The binder lay along the N-terminal strand of its target, a DUF4251 domain-containing protein from Flavobacteriaceae, and spread over a neighbouring surface of strands and loops that mixed hydrophobic and charged side chains. All structures and binding outcomes here were computed, not measured.

Target sequence: MNKFIVITVLLFSMYSSKNNNKIESAIDYKGIIIENAEYTMQIDIEKAENNLANLIVKMELKNGSHFISPNYKGNASGKFHMDLGDYTAIDFNGNIKEFPKSKLVSGPEGFGNHKANWVTTNTSYTQAINIKSKEDFEVFGRVKFVIEPKCTLEVTTFGIVSKNGILTITSPKC

Starting binder: SMFLVNLYPDFDDLEVYLHLYQWDPRRGRFLFVEDRMKDISEDVTLEELIEFAEQTRDDYLNQ

Predicted complex (target, then binder):
Amino acid sequence: MNKFIVITVLLFSMYSSKNNNKIESAIDYKGIIIENAEYTMQIDIEKAENNLANLIVKMELKNGSHFISPNYKGNASGKFHMDLGDYTAIDFNGNIKEFPKSKLVSGPEGFGNHKANWVTTNTSYTQAINIKSKEDFEVFGRVKFVIEPKCTLEVTTFGIVSKNGILTITSPKC
Amino acid sequence: SMFLVNLYPDFDDLEVYLHLYQWDPRRGRFLFVEDRMKDISEDVTLEELIEFAEQTRDDYLNQ
Repeated sequence: MNKFIVITVLLFSMYSSKNNNKIESAIDYKGIIIENAEYTMQIDIEKAENNLANLIVKMELKNGSHFISPNYKGNASGKFHMDLGDYTAIDFNGNIKEFPKSKLVSGPEGFGNHKANWVTTNTSYTQAINIKSKEDFEVFGRVKFVIEPKCTLEVTTFGIVSKNGILTITSPKC
Repeated sequence: SMFLVNLYPDFDDLEVYLHLYQWDPRRGRFLFVEDRMKDISEDVTLEELIEFAEQTRDDYLNQ
């Protein structure tokens, strides 16, 4: 039986020491948010040192929804993955990081029996990227996975824009 | 400010993962804003886990 423990704590802060713009105002979140009945997905990018950046995808799962981790070593066509188009301006650096780490388990009770790295909890993904252009650019990528038990291929297209050295994530729907 | 913390202890690897959410009044929802991991003992207490959550909130606010 595949069980996990989640402890949820509600915390308040009535006072911040110095970085107080996060306490008294709306969060200055510059990424995109995709929300539906099965999940909420946040996509963001943070610049790092040495022409690196971190592409961050945060998954909140709803209603018993689950998917197969990118870190599953077996053959599964519905694994969570990200890709970029073929651009010279950026590429992925290394492997995607997953927090918490997935484990090889049997499928959730009442669904498929195949062992895989099933993700059933909220999970954060970080993919390092190399920024190879010093000029402004716009590139596009996708987040792809099969969400279970709905059994649909989910595809989210996002843009990475560099303008005057500032990286942002955009939604190409508009 | 209002925060929600999810803690995922892993007693096989002796680690705990933490997801920090902050209430965003403009959007009317919690946003997933930070994650952390630390080593734990087999005998970790709820008090220790709450302290980790409180420290994570405080570190986030001071960055």

Substitutions and unlabelled residues below belong to the binder; target residues are identified as such.

## Mutant 1

With p.Tyr17Arg, predicted binding was greatly reduced. In the binder's second strand, Tyr17 had rested against target Phe99, Pro100 and Lys101, whereas the mutant had no reliable placement. Arginine probably replaced the ring poorly and brought positive charge near that lysine.

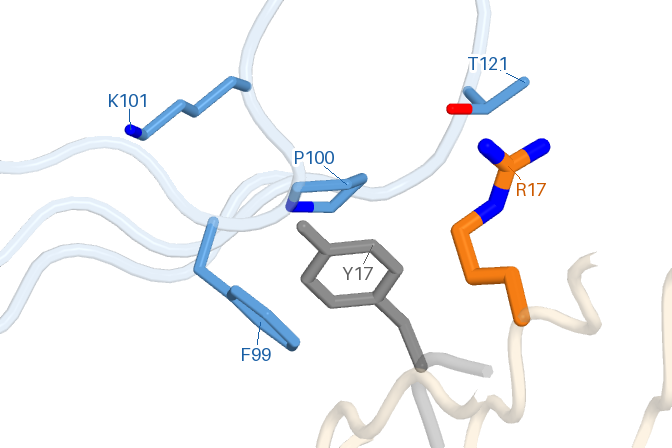
Position 17 in p.Tyr17Arg beside target Phe99, Pro100 and Lys101, with the old side chain gray, the new orange and target residues blue. The close-ups each come from a single predicted structure, whose polar contacts are dashed; only those that persist from model to model count as bonds in the text.

## Mutant 2

Together, p.Leu7Val and p.Asp13Trp came out behind in the prediction. Val7 kept the first strand's backbone pairing and side-chain contact with target Ile7, while loop residue 13 stayed peripheral. Arg27 lost its hydrogen bond to the backbone of target Tyr29, but neither substitution was clearly responsible.

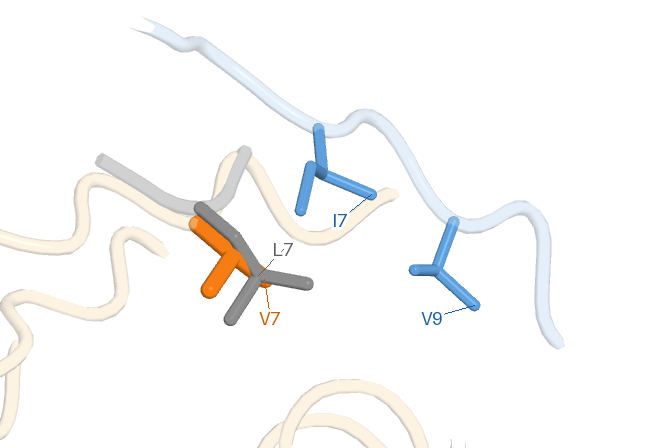
The p.Leu7Val site with target Ile7 and Val9.

## Mutant 3

Combining p.Phe3Asp, p.Leu31Asn and p.Ala53Met was expected to hurt severely. No dependable complex emerged. Phe3 had covered target Leu11, and third-strand Leu31 had met target Ile27 and Tyr29, so polar replacements plausibly suited these greasy patches badly. The bulkier helix residue at 53 may also have contributed.

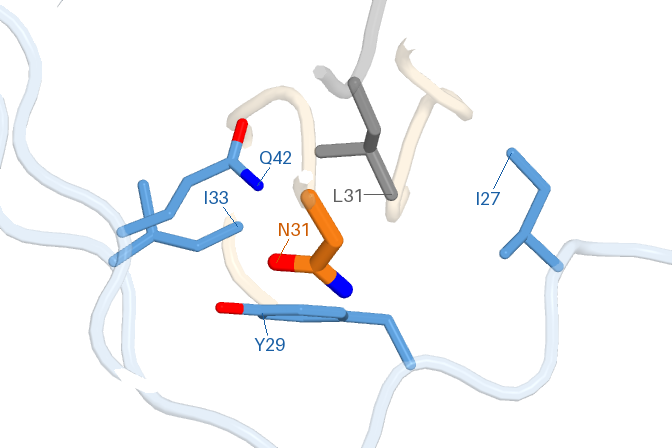
The p.Leu31Asn variant laid onto the earlier pose, near target Ile27 and Tyr29.

## Mutant 4

Predicted binding fell with p.Leu7Ile, p.Glu15Ser and p.Arg29Glu. Ile7 preserved leucine's contacts, but Ser15 gave up a salt bridge to target Lys101, and Glu29 put negative charge beside target Glu35, formerly the arginine's partner. Electrostatics offered a likely, though not isolated, explanation.

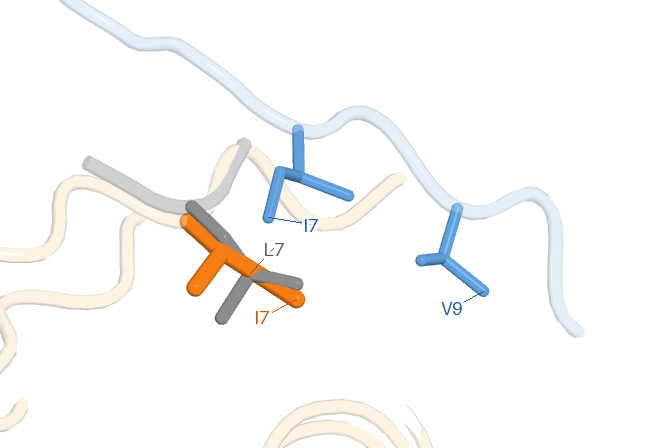
The p.Leu7Ile site with target Ile7 and Val9.

## Mutant 5

Predicted binding improved with p.Val5Ile, p.Pro9Val and p.Leu31Ile, and this became the running best. Proline lacks an amide hydrogen; Val9 had one and formed a backbone hydrogen bond with target Ile5, plausibly extending the shared sheet. Nearby, Tyr8 and Asp10 reached target Phe4, and Phe11 reached target Ile5. Ile31 still met target Ile27 and Tyr29, while the binder's Ile5 kept its backbone pairing but left target Leu11.

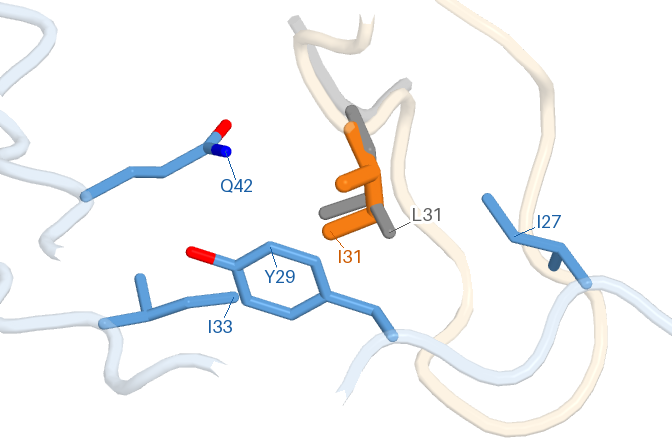
The p.Leu31Ile site among target Ile27, Tyr29, Ile33 and Gln42.

## Mutant 6

With p.Leu4Lys, predicted binding was essentially unchanged, and the running best stood. Lysine kept the contact with target Thr8 and picked up target Leu10 as Met2 let go of it. Its long aliphatic stem probably stood in for leucine.

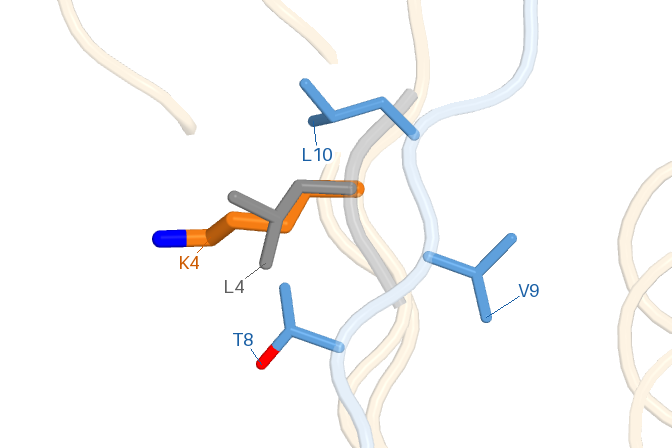
The p.Leu4Lys site facing target Thr8, Val9 and Leu10.

## Mutant 7

The set p.Leu7Phe, p.Val9Ile and p.Arg36Ile came out far behind in the prediction. The larger residues at 7 and 9 kept their backbone pairing and additionally touched target Val9 and Ile7, respectively; position 36 remained uninvolved. However, His19 and Tyr21 lost target Lys58, and Tyr21 lost its hydrogen bond to target Glu60. Extra bulk may have shifted the binder.

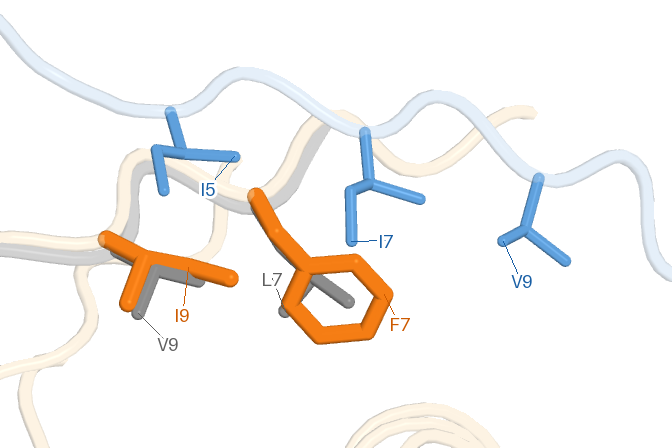
The p.Leu7Phe and p.Val9Ile sites along target Ile5, Ile7 and Val9.

## Mutant 8

Pairing p.Asn6Arg with p.Ile31Val sharply reduced predicted binding. Asn6 had hydrogen-bonded to target Thr8, which arginine merely grazed, and His19 and Tyr21 again lost target Lys58. Val31 retained target Ile27 and Tyr29, making position 6 the likelier cause.

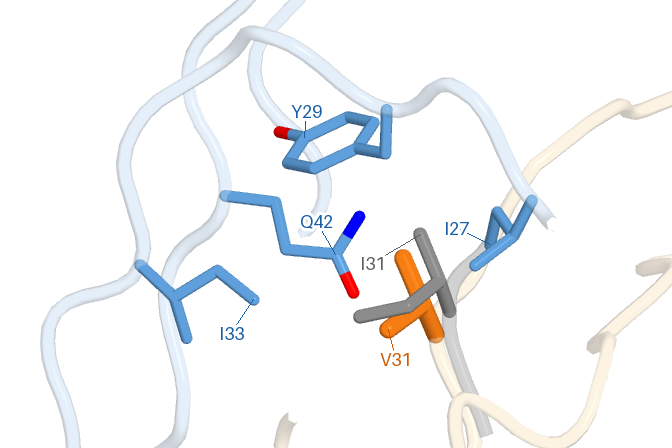
The p.Ile31Val site among target Ile27, Tyr29, Ile33 and Gln42.

## Mutant 9

Alone, p.Arg29Tyr was expected to hurt badly. Tyrosine still leaned on target Ile33 but could not replace the salt bridge to target Glu35, and Tyr21's hydrogen bonds to target Lys58 and Glu60 disappeared. Salt bridges gained elsewhere did not compensate. Together with the earlier glutamate variant, this suggested a preference for positive charge at 29.

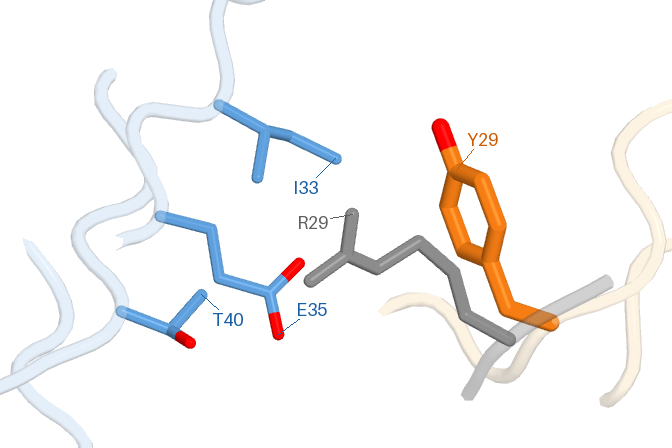
The p.Arg29Tyr site near target Ile33, Glu35 and Thr40.

## Mutant 10

The reversion p.Ile5Val came out ahead in the prediction and became the running best. Both residues made the same backbone bond to target Val9, so the contacts did not explain the gain. It did imply that mutant 5 had benefited from Val9, Ile31 or both.

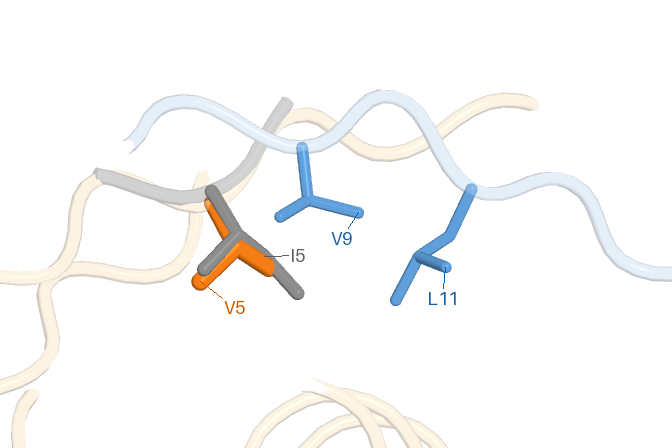
The p.Ile5Val site beside target Val9 and Leu11.

## Mutant 11

Predicted binding dropped steeply with p.Asn6Leu. Leucine touched target Thr8 but could not hydrogen-bond to it, and Asp35 lost contact with target Phe99. Since arginine had also lost that bond, a short polar side chain seemed to suit this spot.

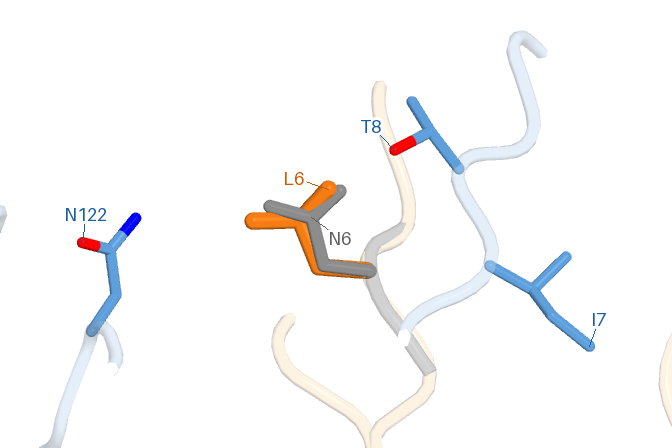
The p.Asn6Leu site near target Ile7, Thr8 and Asn122.

## Mutant 12

With p.Tyr17Ile, the binder fell far behind in the prediction. Isoleucine retained target Phe99 and Pro100 but missed target Phe4, which tyrosine had reached in the running best. His19 and Tyr21 also lost target Lys58. Given the arginine result, the broad aromatic ring probably mattered more than hydrophobicity alone.

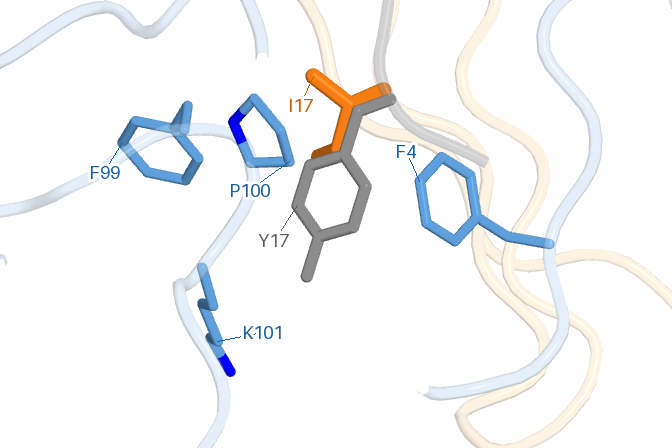
The p.Tyr17Ile site with target Phe4, Phe99, Pro100 and Lys101.

## Mutant 13

Together, p.Tyr21His and p.Val33Arg were expected to help, and both entered the running best. The smaller His21 kept a hydrogen bond to target Lys58 but relinquished target Glu60. Where Val33 had only brushed the target, arginine's long, hydrogen-donating side chain reached the backbone of target Ala26. Phe32 gained target Ile56, although Gln22, Asp24 and Ile31 left target Ile27. Credit could not be divided between the substitutions.

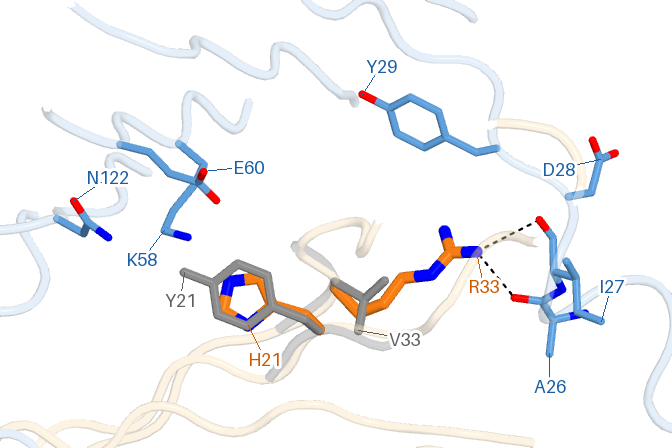
The p.Val33Arg and p.Tyr21His sites with target Ala26, Ile27, Lys58 and Glu60.

## Mutant 14

Restoring starting residues through p.Val9Pro, p.His21Tyr and p.Ile31Leu greatly reduced predicted binding. Proline removed the backbone bond to target Ile5, while Tyr8 lost target Phe4 and Phe11 lost target Ile5. Tyr21 regained target Glu60, and Leu31 still met target Tyr29. The shortened strand pairing was the most plausible cause, though it was not tested alone.

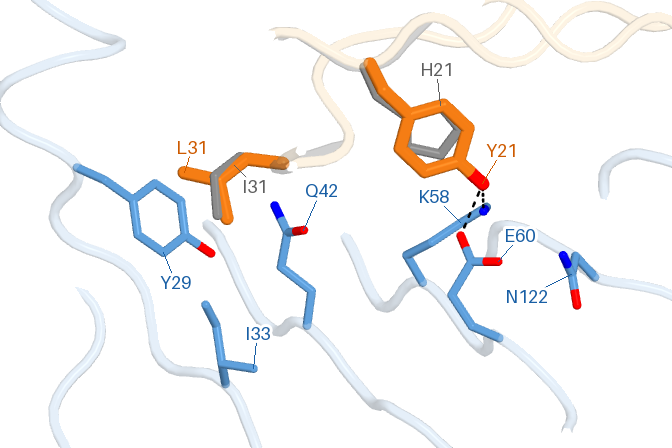
The p.His21Tyr and p.Ile31Leu sites with target Tyr29, Ile33, Lys58 and Glu60.

## Mutant 15

The pair p.Leu7Ser and p.Tyr60Arg was expected to hurt greatly. The binder could no longer be placed with confidence. Serine offered little to cover target Ile7, as leucine had done. Tyr60, in the helix, had made no consistent target contact, but replacing it might have disturbed the binder's fold.

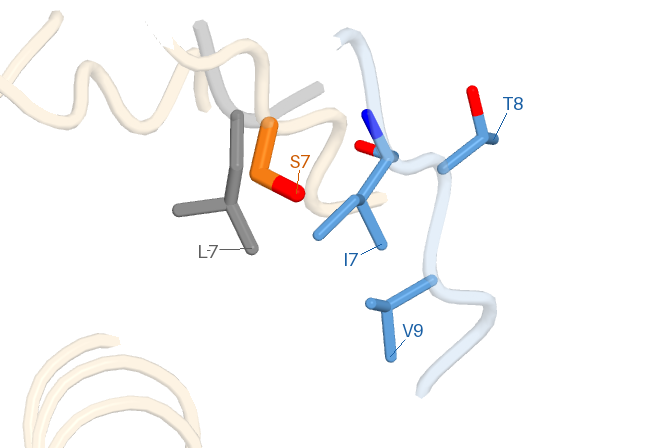
The p.Leu7Ser variant laid onto the earlier pose, beside target Ile7, Thr8 and Val9.

## Mutant 16

Predicted binding was much reduced by p.Ser1Phe, p.Arg33Asp and p.Leu61Gln. Without a trustworthy complex, only the former contacts offered clues: Ser1 had paired with target Ser13, Arg33 had bonded to the backbone of target Ala26, and Leu61 had rested on target Tyr15. Aspartate could not donate that bond, and glutamine was a less hydrophobic partner for the ring.

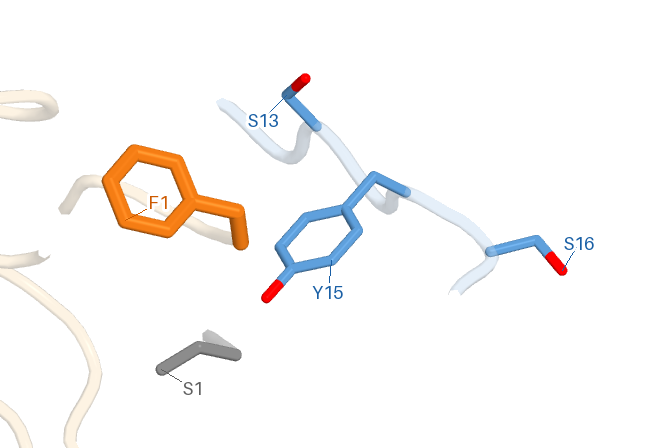
The p.Ser1Phe site near target Ser13, Tyr15 and Ser16.

## Mutant 17

With p.Arg27Met and p.Arg57Ile, the design came out far behind in the prediction. Loop residue 27 still touched target Tyr29, and helix residue 57 still touched target Leu11. However, the arginines' hydrogen bonds to the backbones of target Tyr29 and Phe12 vanished, suggesting that nonpolar contact replaced only part of their role.

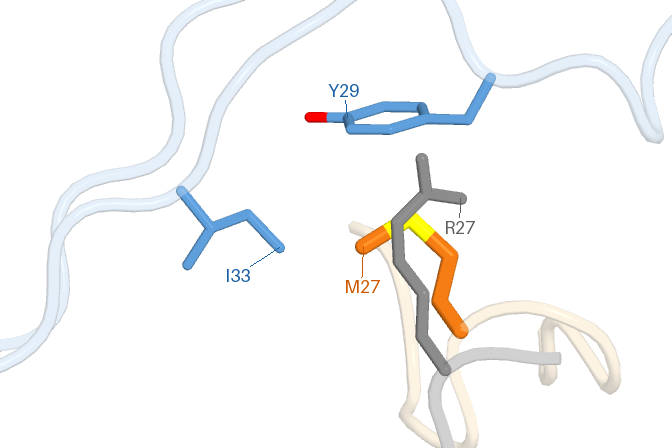
The p.Arg27Met site beside target Tyr29 and Ile33.

## What the predictions favored

Mutant 13 was the overall best, with predicted binding far better than the start. It carried p.Pro9Val, p.Tyr21His, p.Leu31Ile and p.Val33Arg.

Final binder: SMFLVNLYVDFDDLEVYLHLHQWDPRRGRFIFREDRMKDISEDVTLEELIEFAEQTRDDYLNQ

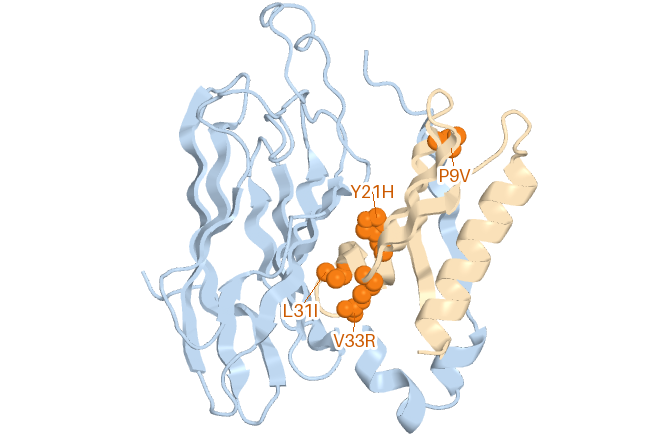
The final complex, with the target pale blue, the binder pale orange and side chains differing from the start as orange spheres.

The predictions favored a continuous binder strand from Ser1 to Val9, paired with the target from Ser13 to Ile5. Single substitutions supported valine over isoleucine at 5, hydrogen-bonding Asn6 opposite target Thr8, aromatic Tyr17 against target Phe4, Phe99 and Pro100, and positive Arg29 beside target Glu35. Position 4 tolerated lysine.

Combined substitutions gave weaker support for hydrophobic Phe3, Leu7 and Ile31, for His21 at target Lys58, and for arginines at 27, 33 and 57 bonding to the target backbone. The changes to avoid appeared to be proline at 9, polar residues on the hydrophobic patches, negative charge facing target Glu35, and nonpolar replacements for Asn6 or the backbone-bonding arginines.